# Substitutions in an antibody Fv modelled against a zinc ribbon protein

The starting Fv covered a surface of strands, a helix and nearby loops on a zinc ribbon domain-containing protein from Streptomycetaceae. Every structure and binding outcome described here came from computation, with no experimental measurement.

Target: MPVRYRAACPDCRASFELTPGALRLAIGASRRTTFYSFTCPECGAAVRKPAGERIVELLSGGGVSTLRLHPTTS

Starting Fv: VH: DVQLQESGPSLVKPSQTLSLTCSVTGDYFINVEWSWIRKFPGNRLEYMGYVDDDGNTNYNPSLKSRISITRDTSKNQYYLDLNSVTTEDTATYYCANSLFGYWGQGTLVTVSA VL: DIVLTQSPATLSVTPGNSVSLSCRASQSVSRKLHWYQQKSHESPRLLIKYASTLVSGIPSRFSGSGSGTDFTLSINSVETEDFGMYFCQQIYSRPSTFGGGTKLEIK

Backbone model:
Amino acid sequence: MPVRYRAACPDCRASFELTPGALRLAIGASRRTTFYSFTCPECGAAVRKPAGERIVELLSGGGVSTLRLHPTTS
Amino acid sequence: DVQLQESGPSLVKPSQTLSLTCSVTGDYFINVEWSWIRKFPGNRLEYMGYVDDDGNTNYNPSLKSRISITRDTSKNQYYLDLNSVTTEDTATYYCANSLFGYWGQGTLVTVSA
Amino acid sequence: DIVLTQSPATLSVTPGNSVSLSCRASQSVSRKLHWYQQKSHESPRLLIKYASTLVSGIPSRFSGSGSGTDFTLSINSVETEDFGMYFCQQIYSRPSTFGGGTKLEIK
Repeated sequence: MPVRYRAACPDCRASFELTPGALRLAIGASRRTTFYSFTCPECGAAVRKPAGERIVELLSGGGVSTLRLHPTTS
Repeated sequence: DVQLQESGPSLVKPSQTLSLTCSVTGDYFINVEWSWIRKFPGNRLEYMGYVDDDGNTNYNPSLKSRISITRDTSKNQYYLDLNSVTTEDTATYYCANSLFGYWGQGTLVTVSA
Repeated sequence: DIVLTQSPATLSVTPGNSVSLSCRASQSVSRKLHWYQQKSHESPRLLIKYASTLVSGIPSRFSGSGSGTDFTLSINSVETEDFGMYFCQQIYSRPSTFGGGTKLEIK
């Protein structure tokens, strides 16, 4: 049974559930290069936001497609 | 299986600071507003403000500089501080993610000499 | 601030009858209005989001309608568990605001 994430769109403020497949996670060397993205299912806006440690753990632990932009992390 | 729970004192003296903690468990929230809402005697609800996952805040202007909402991501907790309270601040305080309909059970805080 | 005026303040009804609760905004809030139920000693329960979207798990006898400034919560065939307070909330403009509530009570 897939994990579902509860999210809101910053543009239209709609709230909804997303499957891991609807999200992308990019992990870079810094907070600015670590972000997640999704498309708002209500208004179609492309949402991209910084991902802090809690969000990175939450999304990667739930099987969100993850791209590492940095060869090593520490 | 989401749970939000308020904790803190039930009695605060006038002019002191009211401090409450919200503990969040069992949730997969991303990009949401972590809110405080209070209910006065007589059933009036007031949205106090929020902090988001980026640490940005937005406060009800009626509370001006008296309110502070902060978070500790390592503990999955967020906090309310309300300074310089009066008896008019007596209310049941809820932490909530009102965008998803999840509310704590509420804690009554009485401000009395 | 956007003021939400709920009417009537109290609504007495015999179980099995249908009711409508009104929420009027001081300016347009588009469809960004939510409805809550709150029973004694419980937390608010979200019933309707965005004026008309029924929240999962809420009985279908609840429905919402309206846009702009005039909104209605309808309960078809009221059941005994429906008695309590009902609040509307606008999320269009900050700060978010709530209506004064309607008490639904047994006749």

H: and L: mark heavy- and light-chain residues, numbered sequentially along each chain, and unprefixed residues belong to the target. CDR-H1 lay along the strand containing R6, CDR-H2 faced R31, K49 and helical R54, and CDR-H3 and the light chain lay near R13 and S15. Each mutant was made from, and compared with, the best design so far, called the template.

## 1. H:Y28P, L:R31N, L:T53Q

H:Y28 in CDR-H1 packed against V3, Y5 and L58 and shared a backbone hydrogen bond with R6, while neither light-chain residue made steady contact. The mutant was predicted to bind worse. It gave no reliable pose, leaving the responsible substitution unclear.

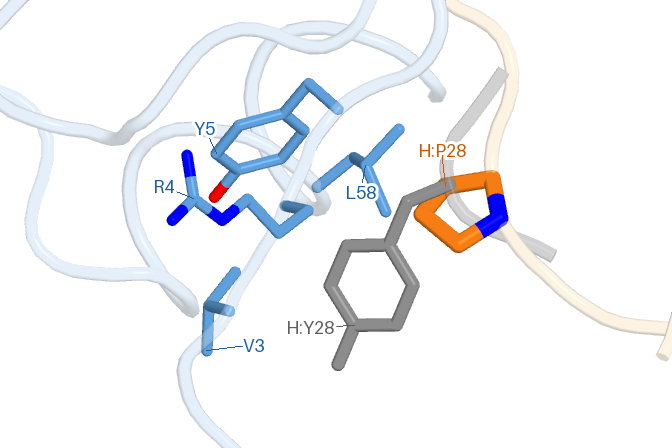
H:Y28P near V3, R4, Y5 and L58, with the old side chain gray, the new one orange and target residues blue. Each close-up shows one of several predicted models, with close polar atoms joined by dashes; only those that persist from model to model count as bonds in the text.

## 2. H:D53I

H:D53 in CDR-H2 formed a salt bridge with R54. With isoleucine there, predicted binding was far worse, and no dependable complex emerged. This lone substitution suggested that R54 needed a negatively charged partner.

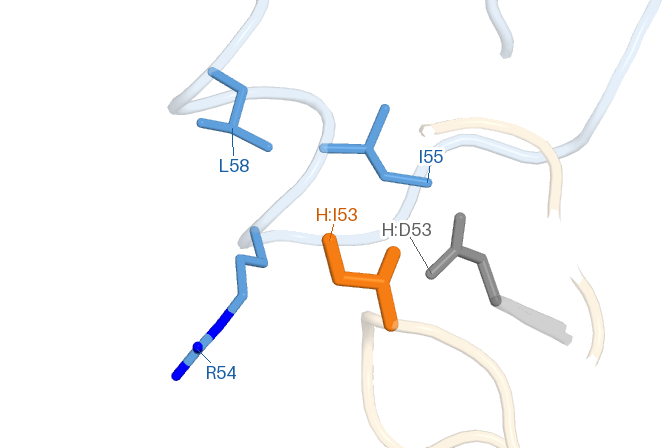
H:D53I beside R54, I55 and L58.

## 3. H:I30P, H:D54Y

H:I30 hydrogen-bonded to R6, backbone to backbone, and packed among A7, L23, Y36 and I55; H:D54 formed salt bridges with R31 and K49. The pair was predicted to bind far worse, without a credible pose. Proline's short ring and missing backbone NH may have disturbed the strand pairing, while tyrosine removed a complementary charge.

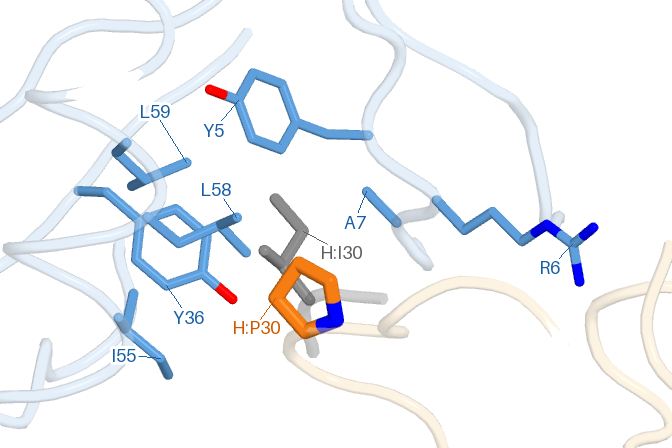
H:I30P among Y5, R6, A7, Y36, I55, L58 and L59.

## 4. H:F29L, H:L99Y, H:Y102W

H:F29 rested against R6 and made a backbone hydrogen bond to R54. In CDR-H3, H:L99 made one to S15, and H:Y102 packed against and hydrogen-bonded to R6. Worse binding was predicted, and the pose was uncertain. Reshaping both aromatic neighbours of R6 may have fitted that arginine less well.

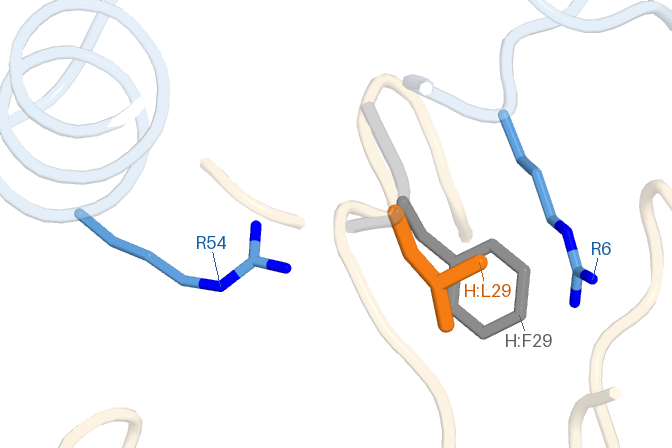
H:F29L with R6 and R54.

## 5. H:D53W, L:I91D

H:D53 paired with R54, and L:I91 in CDR-L3 made a backbone hydrogen bond to R13. This mutant was predicted to bind far worse and could not be placed reliably. Losing the acidic partner of R54 could alone explain this, so L:I91D could not be judged.

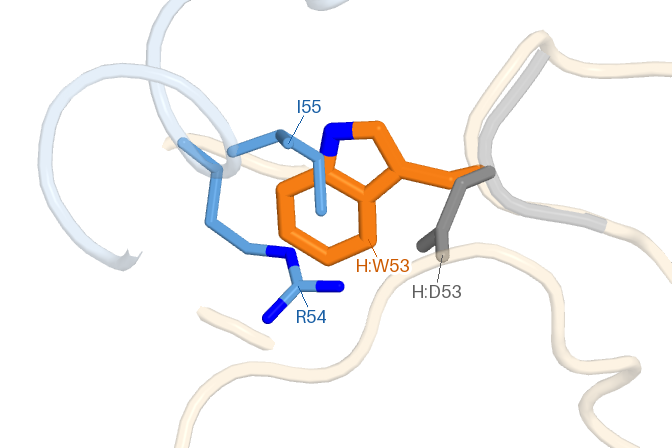
H:D53W near R54 and I55, with the mutant laid onto the template's pose.

## 6. H:L99S, L:K49N

H:L99 hydrogen-bonded to S15 through its backbone, and the framework residue L:K49 only grazed S15. The model predicted far worse binding, with no trustworthy pose. Serine could have kept a backbone bond, so the known contacts did not explain the loss.

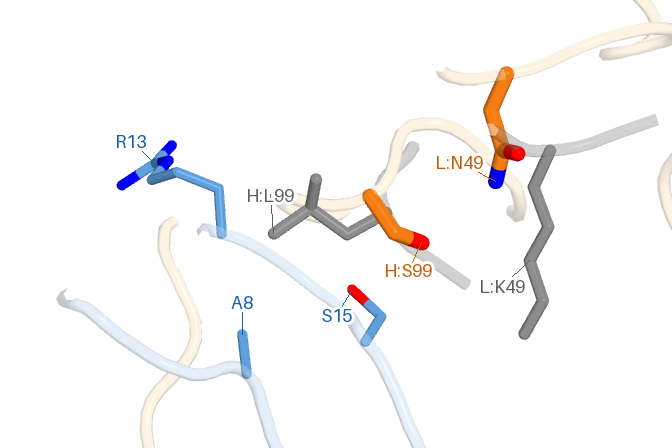
H:L99S and L:K49N near A8, R13 and S15.

## 7. H:D27F, H:D53W

H:D27 in CDR-H1 brushed L58, and H:D53 held the salt bridge to R54. Exchanging both for aromatics gave a mutant predicted to bind far worse. No convincing pose was found, and the missing H:D53 charge was again a likely cause.

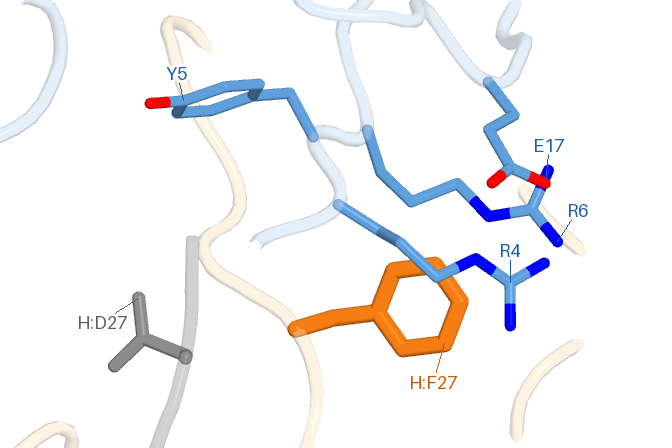
H:D27F near R4, Y5, R6 and E17.

## 8. H:W34D, H:F100Y

H:W34 lightly touched R54, while H:F100 in CDR-H3 packed against R6, A7 and S15. Predicted binding was about the same, and the template was retained. H:Y100 kept that packing and added a hydrogen bond to the A8 backbone, whereas H:D34 made no steady contact. The gain may have been offset by packing lost from H:Y28 to V3 and Y5 and from H:I30 to I55.

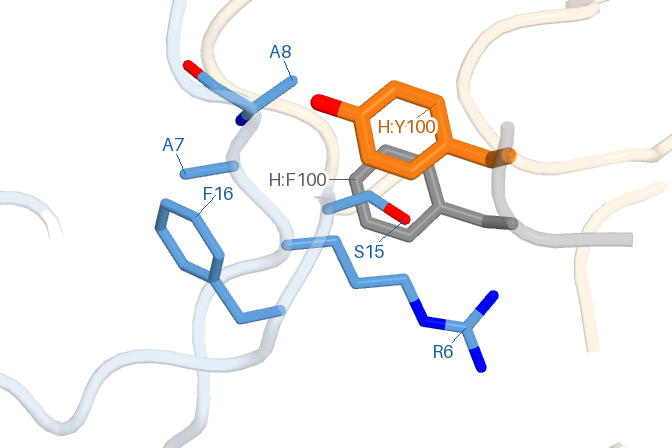
H:F100Y with R6, A7, A8, S15 and F16.

## 9. H:Y28P, H:I30L, H:N31W

All three sites lay in CDR-H1. H:Y28 touched V3, Y5, R6 and L58, H:I30 sat among A7, L23, Y36 and I55, and H:N31 touched K49 and hydrogen-bonded to the A8 backbone. The mutant was predicted to bind better and became the template.

H:L30 kept isoleucine's contacts, including the R6 backbone bond, and also reached Y5 and L59. H:W31 lay against A8, P10 and K49, H:P28 retained only L58, and H:D27 gained a salt bridge with R6. Fuller hydrophobic packing plausibly helped, although no substitution was isolated. H:Y28P, also present in mutant 1, was evidently tolerated in this setting.

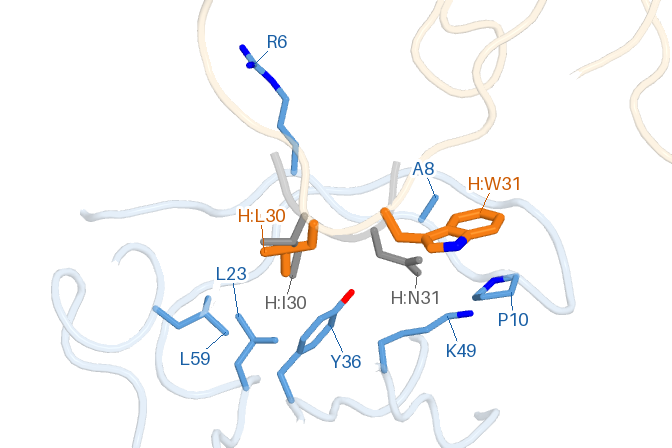
H:I30L and H:N31W with R6, A8, P10, L23, Y36, K49 and L59.

## 10. H:L30T, L:S93D

H:L30 occupied the hydrophobic patch around L23, Y36 and I55, and L:S93 in CDR-L3 skimmed R13. Binding was predicted to be far worse, and the complex was poorly defined. Threonine was probably too small and polar for the patch, though L:S93D may have contributed.

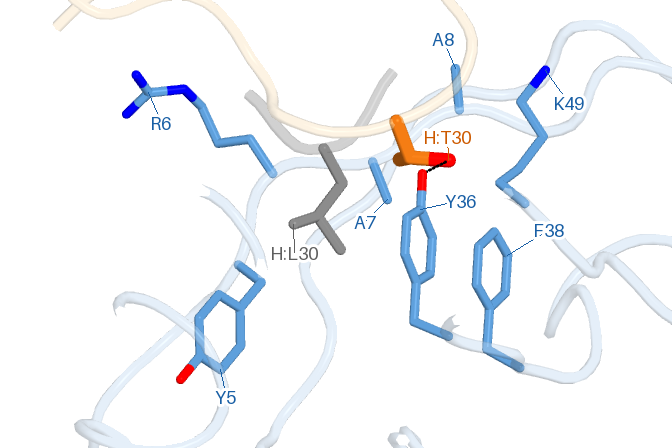
H:L30T near Y5, R6, A7, A8, Y36, F38 and K49.

## 11. H:N56D, L:R31N

Neither H:N56 in CDR-H2 nor L:R31 in CDR-L1 touched the target steadily. Better binding was predicted, and both substitutions were carried forward. The new residues made no steady contact either, but H:D27 switched its salt bridge from R6 to R54, and H:P28 moved from L58 to R6. Direct contacts did not explain the gain; a more negative Fv may have suited this basic surface.

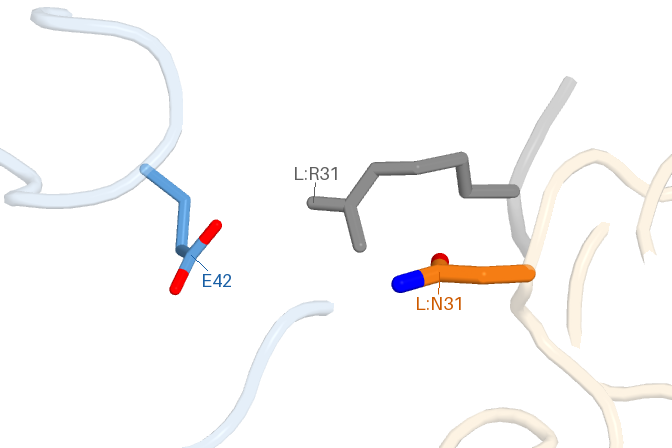
L:R31N with E42.

## 12. H:D27L, H:D54I

H:D27 formed a salt bridge and a backbone hydrogen bond with R54, and H:D54 paired with K49. The mutant was predicted to bind far worse. In a shifted pose, H:L27 touched R6 and E17, H:I54 met R31, and H:W31 left A8 and P10. Hydrophobic side chains apparently could not make up for the lost charge pairs.

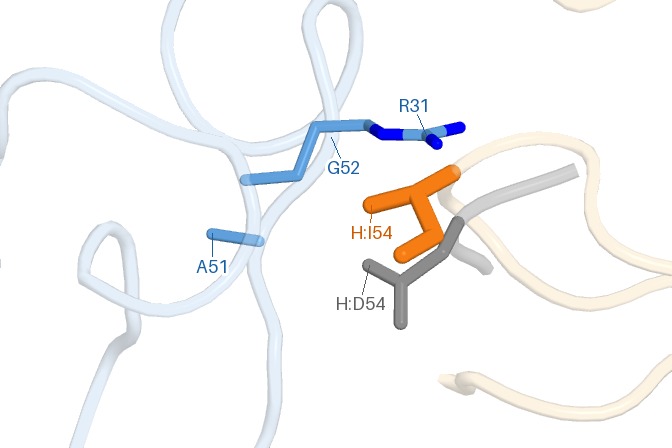
H:D54I near R31, A51 and G52, with the template laid onto the mutant's pose.

## 13. H:F29I, H:Y102F

H:F29 packed against R6 and made a backbone hydrogen bond to R54, while H:Y102 hydrogen-bonded to R6. These changes were predicted to make binding worse. Both new residues packed against R6, but those hydrogen bonds disappeared, as did the bonds from H:D27 to R54. The loss of polar contacts probably outweighed the packing.

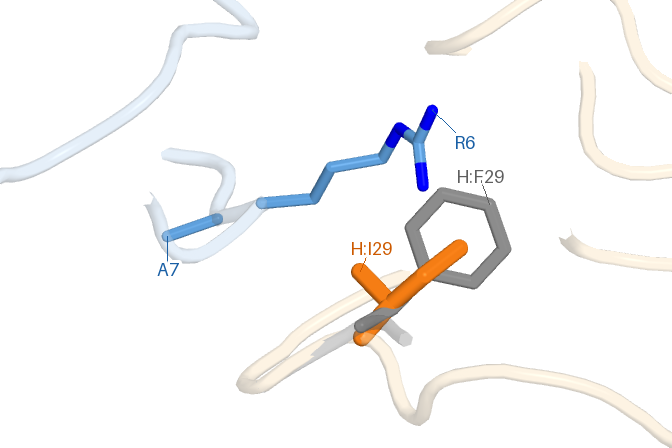
H:F29I beside R6 and A7.

## 14. H:D27W, H:Y50H

H:D27 engaged R54, and H:Y50 in CDR-H2 made only marginal contact with R13. This combination was predicted to bind worse. H:H50 remained marginal, H:W27 found no steady partner, and H:F29 lost its hydrogen bond to R54. Weaker anchoring at R54 was the likeliest explanation.

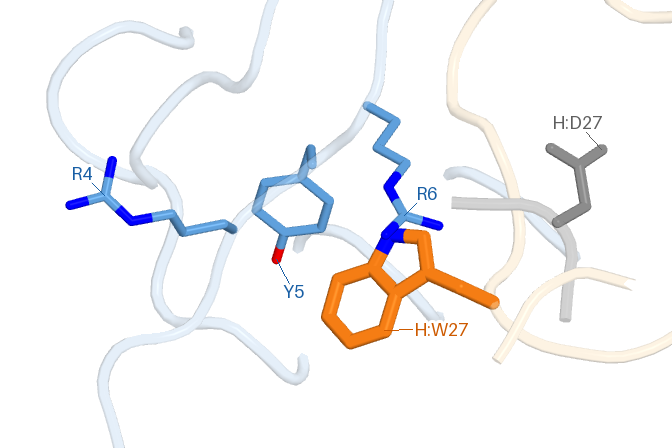
H:D27W near R4, Y5 and R6, with the template laid onto the mutant's pose.

## 15. H:W31D

H:W31 packed against A8, P10 and K49. Aspartate was predicted to bind better and entered the template. H:D31 hydrogen-bonded to the A8 backbone, as the original asparagine had, and added a salt bridge with K49. The pose shifted, restoring the H:D53 salt bridge to R54 and the backbone bond between position H:28 and R6, while H:E33 lost its salt bridge to R13. A small acid able to satisfy both backbone and lysine apparently suited this site better than a large ring.

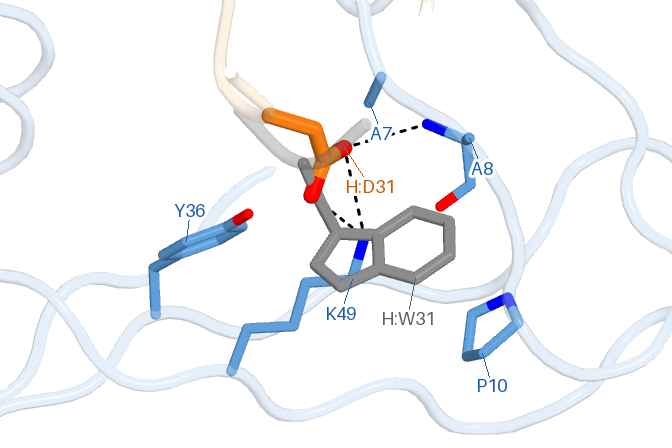
H:W31D with A7, A8, P10, Y36 and K49.

## 16. H:L30V, L:N31Y

H:L30 packed against Y5, L23, Y36 and I55 and bonded to the R6 backbone; L:N31 had no steady partner. The prediction was for far worse binding, with no reliable pose. Valine, smaller than leucine or isoleucine, may have underfilled the patch, but an effect of L:N31Y could not be excluded.

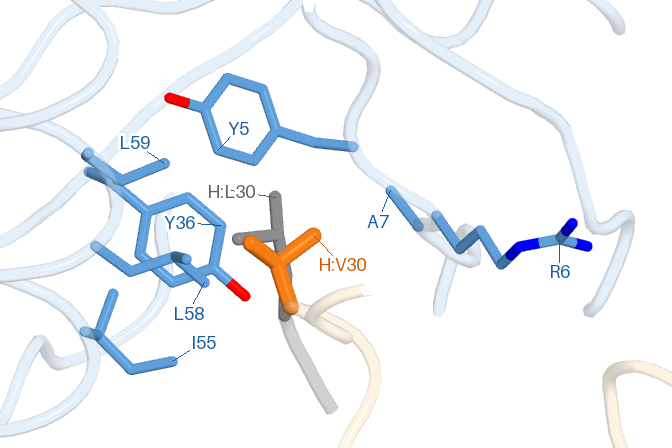
H:L30V among Y5, R6, A7, Y36, I55, L58 and L59.

## 17. H:D27L, H:D53G, L:N31M

Of these residues, only H:D53 made steady contact, packing against R54 and forming a salt bridge with it. The mutant was predicted to bind far worse, and its placement was uncertain. Glycine failed as the bulky replacements had, pointing to lost charge more than to size.

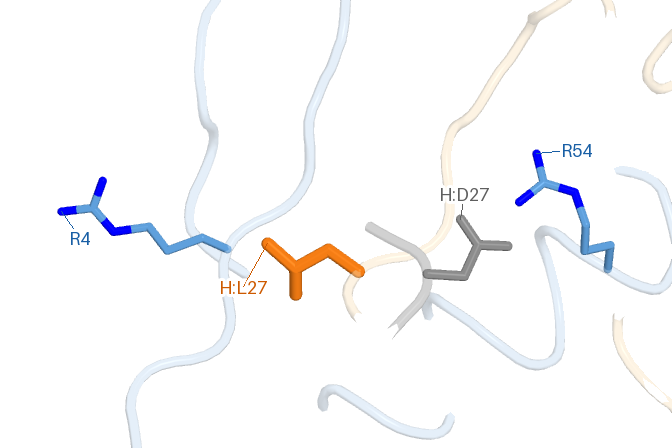
H:D27L near R4 and R54, with the mutant laid onto the template's pose.

## The best design and the target's preferences

Mutant 15 was the best design, carrying H:Y28P, H:I30L, H:N31D, H:N56D and L:R31N. It had a confidently modelled interface and was predicted to bind far better than the starting Fv.

Final Fv: VH: DVQLQESGPSLVKPSQTLSLTCSVTGDPFLDVEWSWIRKFPGNRLEYMGYVDDDGDTNYNPSLKSRISITRDTSKNQYYLDLNSVTTEDTATYYCANSLFGYWGQGTLVTVSA VL: DIVLTQSPATLSVTPGNSVSLSCRASQSVSNKLHWYQQKSHESPRLLIKYASTLVSGIPSRFSGSGSGTDFTLSINSVETEDFGMYFCQQIYSRPSTFGGGTKLEIK

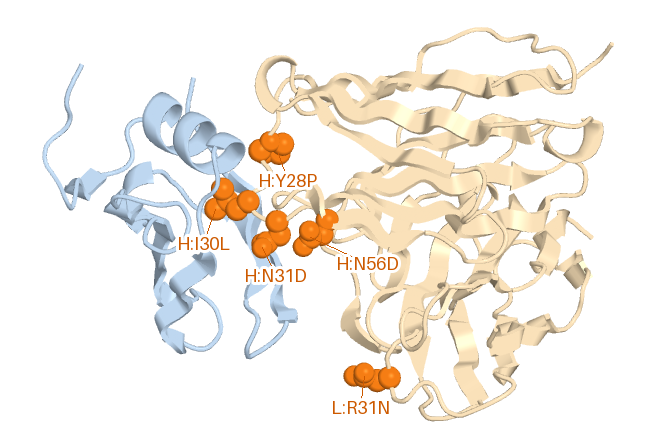
The final complex, with the target pale blue, the Fv pale orange and side chains that differ from the start as orange spheres.

The predictions favored a CDR-H1 paired with the R6 backbone through H:P28 and H:L30, with leucine or isoleucine at H:30 filling the patch around L23, Y36 and I55. They favored aspartate at H:31 for A8 and K49, and at H:53 for R54, the clearest cases because single substitutions tested them. Aromatics at H:29 and H:100 packed against R6, with phenylalanine or tyrosine apparently acceptable at H:100, while L:K49 and L:Y50 met S15 and R13.

The predictions argued against removing the H:53 charge. Less directly, since other substitutions were present, they disfavored smaller residues at H:30, hydrophobic or aromatic replacements for H:D27 and H:D54, and changes to H:F29, H:L99 and H:Y102. Overall, they favored a well-filled hydrophobic patch flanked by acids facing the target's arginines and lysine.